The target is Protein yippee-like, from 50 kb inversion clade.

Target sequence: MDPPATYRCRNCQTPIAYRDELLSKSYMVVVDPFGIQAKTGQAFLFSDARNIVFGQKQETNLITGVYTIASIFCSNCGEELGWKYLQASEARQKFKEGKFILELSKISKHF

Starting binder sequence: PIKYHFPANDESVIKMARLILKRNGVSDEIIEEFLREIRRNKGLSPFEKMDLFLKLFRKWKAQ

Co-folded model of the target and the binder:
């Protein structure tokens, strides 16, 4: 019997999301965008996640609109994994509410 | 570190590039020149456009 297909915390291998919860691989992260060493990476959007703890709620004006978000961290090791969209102000962004971004560099495929 | 997550599409890349340029104090005139160059590269993916923008901006700053 094959183990369930999951994405896991890269640091400690705690399962975070199932493969069939993946909604989109077409997200980008830009780290330290206003400095001289801005870096890009890929991020995945998921419908659900577990074994996480939430950071403080933030209302923020992101490049696609105003959102309320919370960072998400692995509950086992504390590694920052991405964020959850709590509310989106723009009608065309409402589909993101309740959805999770996981940074590709913070997860590993186990399938 | 400061992180921005956004969909990998042309609209988001343009918005991110504009934000980076504004926060670095670049004039609106030069901003529009950068954005025109990004838009001109229609065969590139959003990831490739973002990488192109960062490369061009670093070169511009180094002059």
């Amino acid at each position: 019997m094959d183990p369930p297909a999951t994405y896991r915390c890269r640091n400690c291998q705690t399962p975070i999301a199932y493969r069939d919860e993946l909604l989109s691989k077409s997200y980008m992260v830009v780290v330290d965008p206003f400095g001289i060493q801005a870096k890009t990476g890929q991020a995945f959007l998921f419908s659900d996640a577990r074994n996480i703890v939430f950071g403080q709620k933030q209302e923020t004006n992101l490049i696609t609109g105003v959102y309320t978000i919370a960072s998400i961290f692995c509950s086992n090791c504390g590694e920052e994994l991405g964020w959850k969209y709590l509310q989106a102000s723009e009608a065309r962004q409402k589909f993101k509410e309740g959805k999770f971004i996981l940074e590709l560099s913070k997860i590993s495929k186990h399938f | 570190p400061i992180k921005y997550h956004f969909p990998a599409n042309d609209e988001s890349v343009i918005k991110m590039a504009r934000l980076i340029l504004k926060r670095n104090g670049v004039s609106d005139e030069i901003i529009e020149e950068f954005l025109r160059e990004i838009r001109r590269n229609k065969g590139l993916s959003p990831f490739e456009k973002m990488d192109l923008f960062l490369k061009l901006f670093r070169k511009w700053k180094a002059q």

Every structure and every effect on binding described here comes from computational prediction, and none has been measured.

The first variant changes the binder's Pro7 to Glu. The proline lies in the binder's strand, against the target's Tyr27 and Thr64. This change is predicted to be beneficial. Glu7 keeps the Tyr27 contact and trades Thr64 for a salt bridge with the target's Lys96, a charge pairing that probably explains the gain. The variant becomes the template, the best design so far, on which further changes are made.

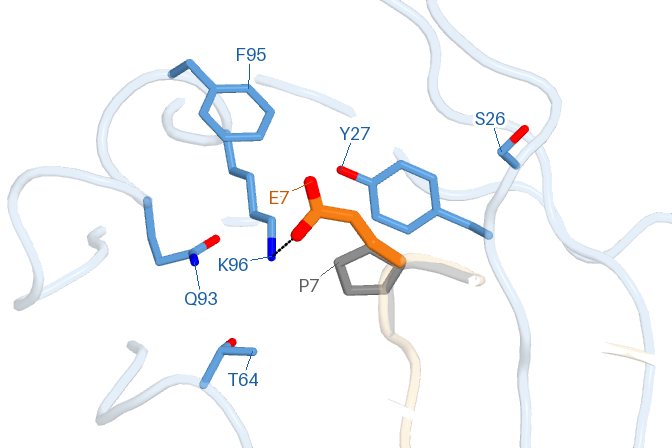
Pro7 to Glu near the target's Tyr27, Thr64 and Lys96, with the old side chain gray, the new one orange and target residues blue. These views use one predicted model apiece and draw its polar contacts as dashes; a bond that most other predictions lack is treated as absent in the text.

In the same strand, Lys3 is changed to Met. The lysine rests on the target's Val29 and Val31 and forms salt bridges with Glu80 and Glu103, though it also lies near the like-charged Lys106. Predicted binding is weaker. Met3 keeps the valines and reaches Trp83, but the salt bridges go, as does the hydrogen bond from binder His5 to Glu103. Greasy contact seems a poor exchange for charge pairing here.

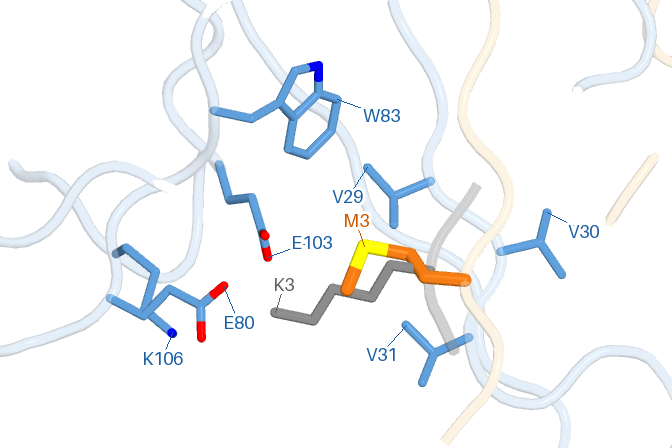
Lys3 to Met, with the target's Val29, Val31, Glu80, Trp83 and Glu103.

The next variant combines Met16 to Ile with Asp51 to Asn. Met16, in the binder's first helix, touches the target's Pro33, Phe34 and Ile63; Asp51, in the third helix, hydrogen-bonds to Thr40. The predicted effect is strongly negative. Asn51 preserves the hydrogen bond, whereas Ile16 touches only Ile63. The shorter, branched side chain may be unable to span the patch, although the loss of Asp51's charge could also matter.

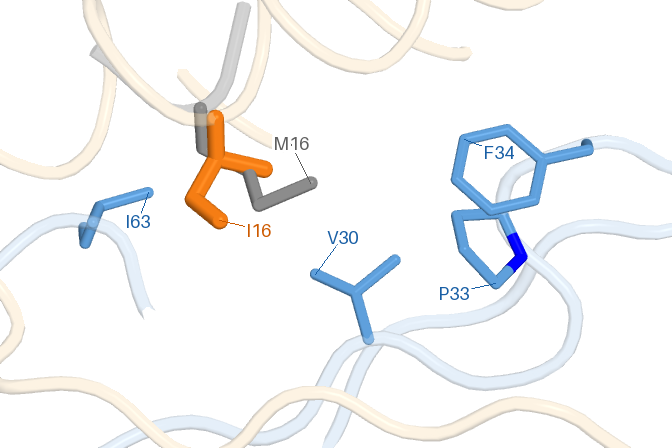
Met16 to Ile, with the target's Pro33, Phe34 and Ile63.

Val13 to Lys and Pro46 to Arg replace two binder residues that only graze the target's Met28. Together they are predicted to be highly deleterious, and the model cannot place the binder with confidence. Long, charged side chains may fit badly beside this hydrophobic residue or disturb the binder's helices, but neither change can be singled out.

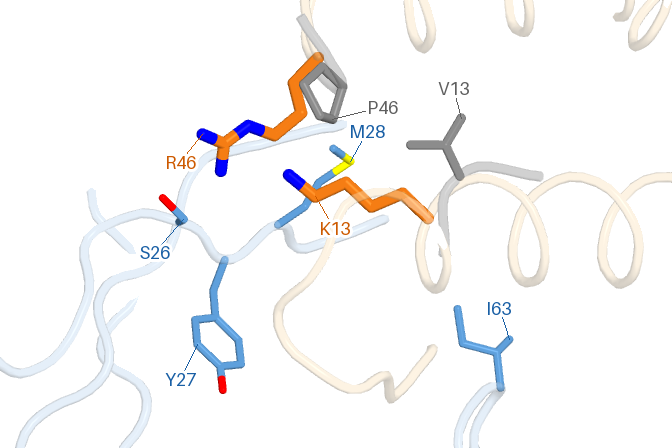
Val13 to Lys and Pro46 to Arg, overlaid on the template's pose near the target's Tyr27, Met28 and Ile63.

Lys3 to Tyr revisits the binder lysine that pairs with the target's Glu80 and Glu103. Predicted binding is much weaker, and no reliable pose emerges. Like methionine, tyrosine lacks the positive charge, and its rigid ring may also be hard to accommodate over the target's Val29 and Val31.

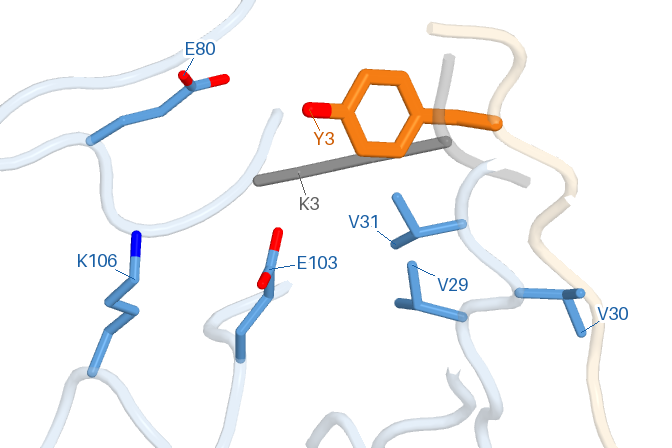
Lys3 to Tyr, with the target's Val29, Val31, Glu80 and Glu103.

In the third helix, Leu54, which leans on the target's Ala38, is changed to Glu. This has a large negative predicted effect. Glu54 only brushes the target's Ala38, Lys39 and Thr40, and forms no salt bridge with the lysine. A likely cost is the replacement of hydrophobic packing by an unpaired charge.

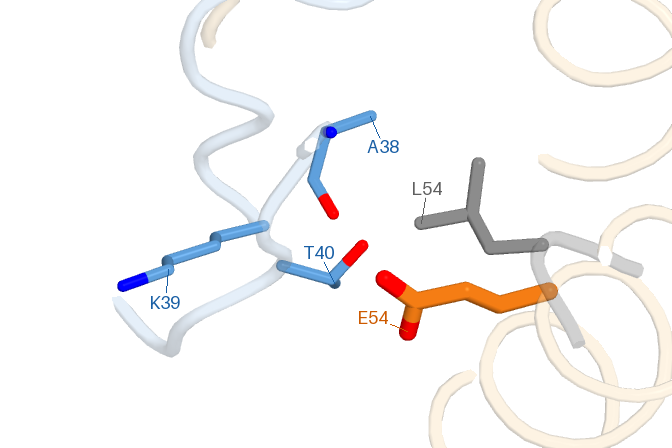
Leu54 to Glu, with the target's Ala38, Lys39 and Thr40.

Ile2 to Asn is paired with His5 to Leu. Ile2 bonds through its backbone to the target's Asp32 and touches Pro33, while His5 sits against Val29, Trp83 and Ile101 and hydrogen-bonds to Glu103. The pair is predicted to be deleterious. Asn2 keeps the backbone pairing but leaves Pro33. Leu5 retains the packing and adds Tyr27, yet cannot bond to Glu103. Either loss could be responsible.

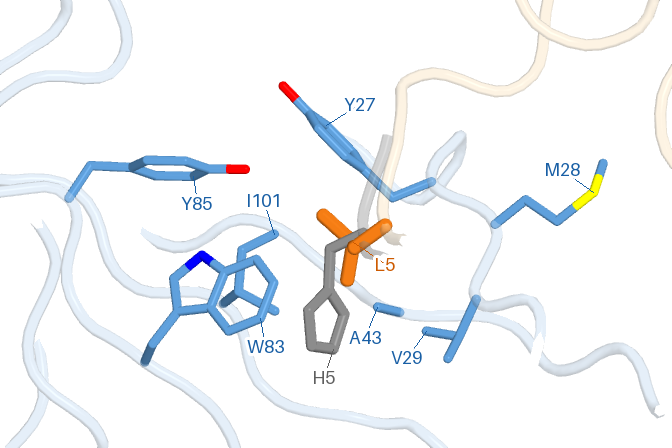
His5 to Leu, with the target's Tyr27, Val29, Trp83 and Ile101.

Two changes fall in the first helix: Ile20 to Leu and Arg23 to Tyr. Both old residues touch the target's Phe34, and Ile20 also meets Pro33. Binding is predicted to be weaker. The new side chains keep the same partners, so their contacts do not explain the result, though binder Tyr4 and Met16 lose some packing nearby.

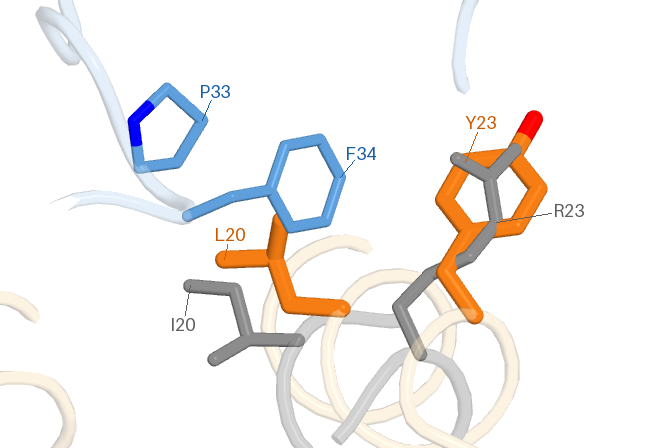
Ile20 to Leu and Arg23 to Tyr, with the target's Pro33 and Phe34.

Another variant carries Ser12 to Glu and Phe47 to Glu. Ser12 lies at the fringe of the target's Ile63 and Thr64, while Phe47 lies against Tyr27, Met28 and Gln42. The predicted effect is sharply negative, leaving the binding mode uncertain. Swapping a packed ring for a carboxylate is a plausible cause, though this variant alone cannot separate the changes.

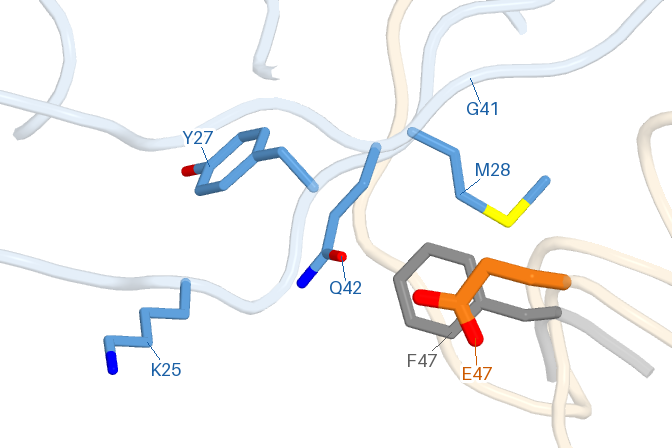
Phe47 to Glu, with the target's Tyr27, Met28 and Gln42.

Near the binder's C-terminus, Lys61 is changed to Leu. The lysine makes only glancing contact with the target's Gly35 and Ile36. The change is predicted to be neutral and is not kept. Leu61 hardly reaches Ile36 either, suggesting that this position is too peripheral to matter much.

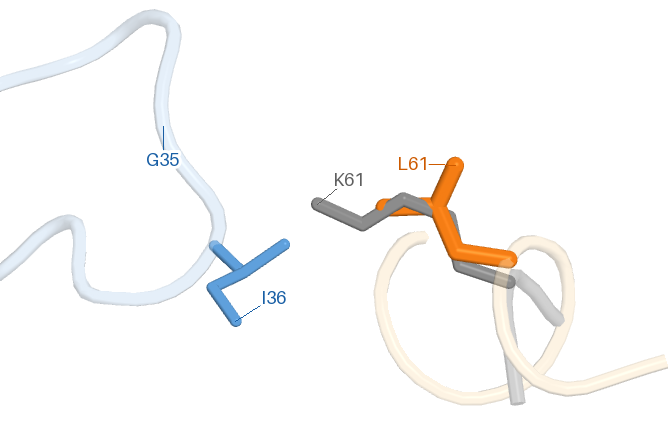
Lys61 to Leu, with the target's Gly35 and Ile36.

Ala8 to Ser comes with Ile20 to Phe. Ala8, just past the strand, pairs its backbone with the target's Ser26 and nestles against Tyr27 and Met28; Ile20 touches Pro33 and Phe34. Predicted binding is far weaker. Phe20 keeps both partners, while Ser8 gains a hydrogen bond to the Tyr27 backbone but loses Met28. Binder Phe47 also leaves Tyr27. The hydroxyl may unsettle a snug site, but the larger ring could contribute too.

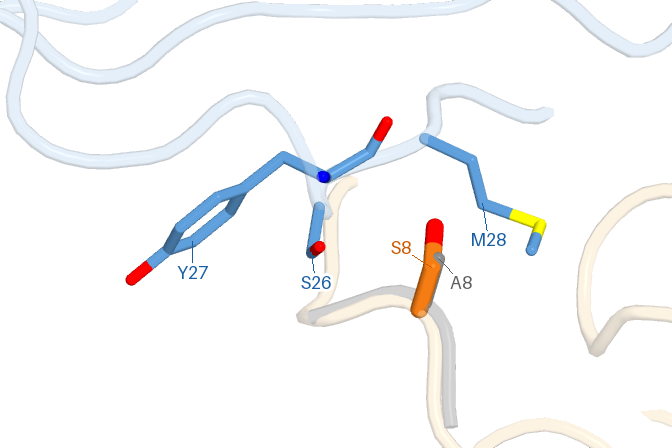
Ala8 to Ser, with the target's Ser26, Tyr27 and Met28.

The binder next receives Lys15 to Met and Met50 to Val. Lys15 touches the target's Ile63, and Met50 stretches across Met28, Val30 and Thr40. These changes are predicted to be strongly deleterious. Met15 still touches Ile63, but Val50 reaches only Met28. The short valine probably leaves a gap, although its effect is not isolated.

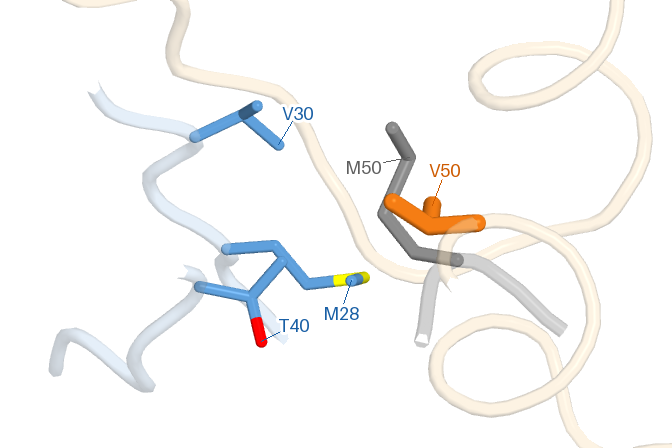
Met50 to Val, with the target's Met28, Val30 and Thr40.

Phe6 to Arg is combined with Ile20 to Asn. Phe6 pairs its backbone with the target's Met28 and sets its ring among Met28, Val30 and Ile63, while Ile20 covers Pro33 and Phe34. The predicted effect is very negative, with no dependable model of the complex. Both changes put polar groups against hydrophobic surfaces, so either could be damaging.

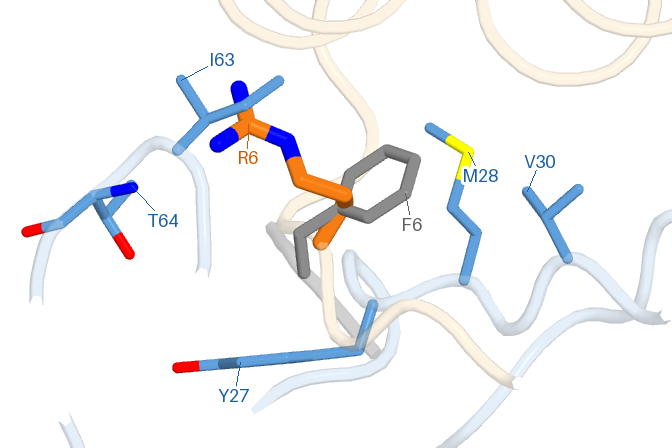
Phe6 to Arg, with the target's Met28, Val30 and Ile63.

His5 to Tyr is made together with Ala62 to Ser. His5 contacts the target's Val29, Trp83, Ile101 and Glu103, whereas Ala62 has no consistent partner. Predicted binding is stronger, and this variant becomes the template. Tyr5 keeps the packing and the Glu103 hydrogen bond, and now also rests on Gly82 and Glu103. Ser62 stays clear of the target, so a larger ring that can still donate a hydrogen bond is the likelier explanation, though it is not tested alone.

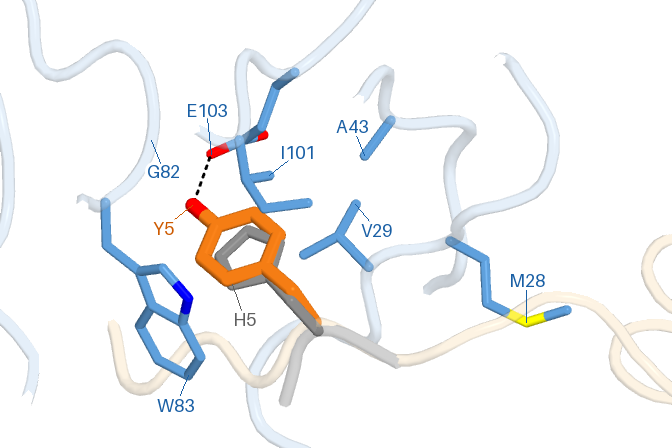
His5 to Tyr, with the target's Val29, Gly82, Trp83, Ile101 and Glu103.

Ile2 to Thr alters the binder residue that bonds to the target's Asp32 and touches Pro33. Predicted binding is essentially unchanged, so the template retains Ile2. Thr2 preserves all these contacts, perhaps because the bonds use its backbone and, unlike asparagine, it shares isoleucine's branched shape.

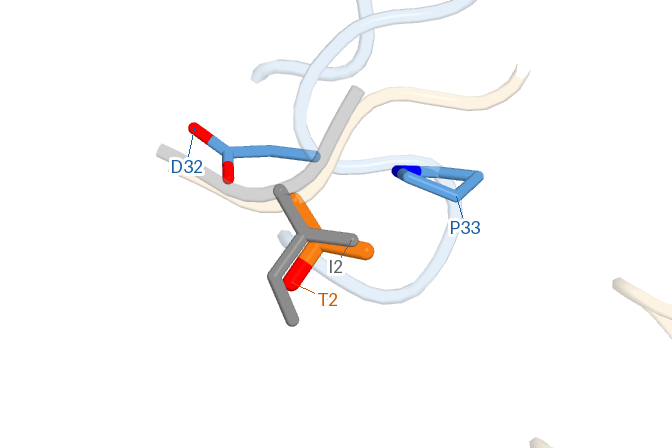
Ile2 to Thr, with the target's Asp32 and Pro33.

Ile20 to Phe is now made alone, at the binder position facing the target's Pro33 and Phe34. It is predicted to be neutral and is not carried forward. The ring gives up Pro33, keeps Phe34 and reaches Gly35 and Ala38, apparently an even trade. This points toward Ala8 to Ser as the trouble in the earlier pairing, although the template has since changed.

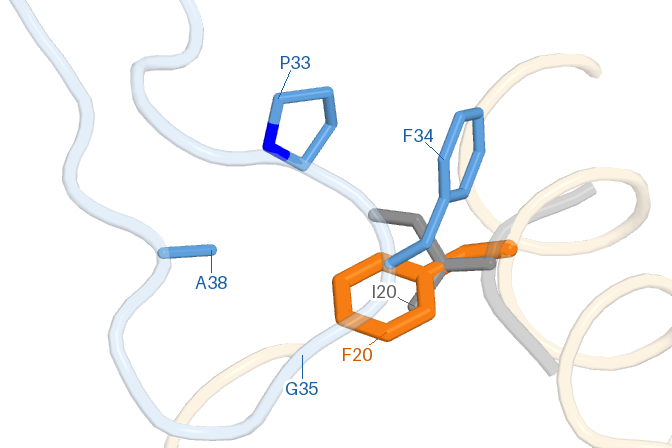
Ile20 to Phe, with the target's Pro33, Phe34, Gly35 and Ala38.

Ser12 to Glu returns, this time with Phe47 to Tyr. Ser12 scarcely meets the target's Ile63, and Phe47 lies against Tyr27, Met28 and Gln42. The predicted effect is positive, and both changes enter the template. Glu12 packs against Ile63 and Thr64, while Tyr47 keeps the ring's contacts and adds hydrogen bonds to the backbone of Lys25 and Tyr27. Either may help. Since Glu12 is tolerated here, Glu47 probably caused the earlier loss.

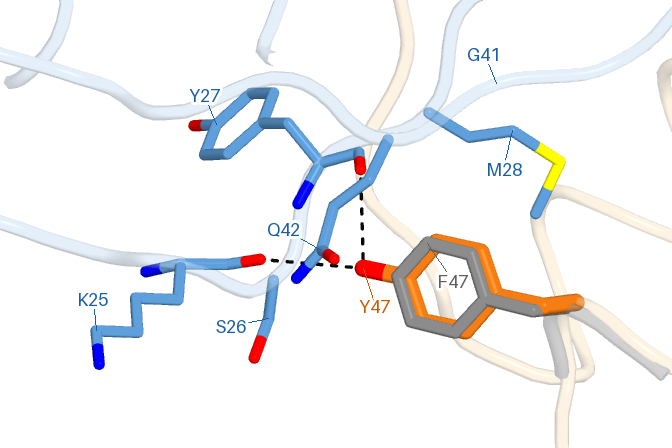
Phe47 to Tyr, with the target's Lys25, Tyr27, Met28 and Gln42.

Ala8 to Thr enlarges the binder residue tucked against the target's Ser26, Tyr27 and Met28. The change is predicted to be deleterious. Thr8 keeps these partners and adds a hydrogen bond to the Ser26 backbone, but binder Tyr47 gives up its bonds to Lys25 and Tyr27 and shifts toward Thr40 and Gly41. As with serine, a larger, polar side chain seems to displace the nearby ring.

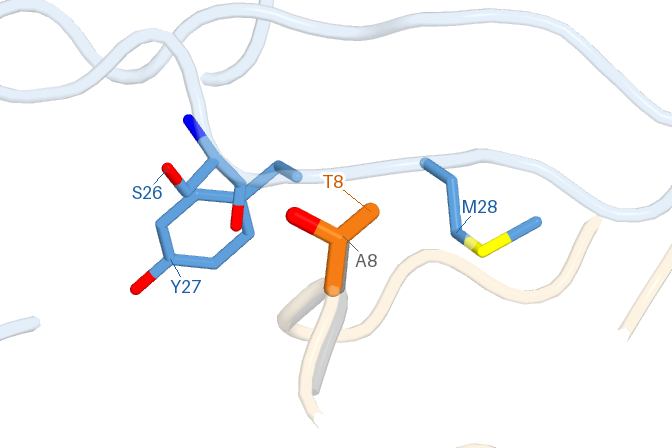
Ala8 to Thr, with the target's Ser26, Tyr27 and Met28.

The best design overall carries His5 to Tyr, Pro7 to Glu, Ser12 to Glu, Phe47 to Tyr and Ala62 to Ser. Its interface is modelled with confidence, and its predicted binding is much stronger than that of the starting binder.

Final binder sequence: PIKYYFEANDEEVIKMARLILKRNGVSDEIIEEFLREIRRNKGLSPYEKMDLFLKLFRKWKSQ

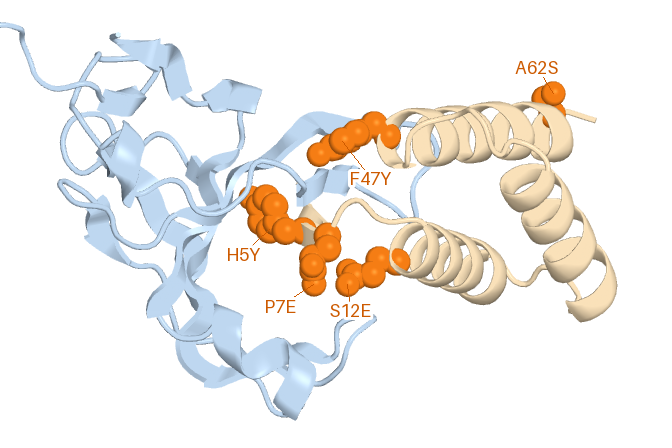
The final complex, with the target pale blue, the binder pale orange and side chains that differ from the start as orange spheres.

For this target, the predictions favor a binder strand whose backbone, at positions 2, 4, 6 and 8, pairs with the target's Asp32, Val30, Met28 and Ser26. Along it, they favor a positive charge at position 3 for Glu103, a hydrogen-bonding aromatic at 5 beside Trp83 and Glu103, a hydrophobic ring at 6, an acid at 7 for Lys96, and a small alanine at 8.

In the binder's helices, the favored side chains are long, flexible methionines at 16 and 50, hydrophobic residues at 20 and 54 facing the target's Phe34 and Ala38, and tyrosine at 47 to cover Tyr27 and Met28 while bonding to the target's backbone. Much of this rests on paired changes, so individual preferences are inferred. Binder position 2 accepts threonine, 12 glutamate, 20 phenylalanine and 61 leucine.

The predictions argue against removing the charge at 3, enlarging 8, shortening the methionines, or placing charges against the target's hydrophobic surface. An added hydrogen bond appears worthwhile only when the packing and bonds around it survive.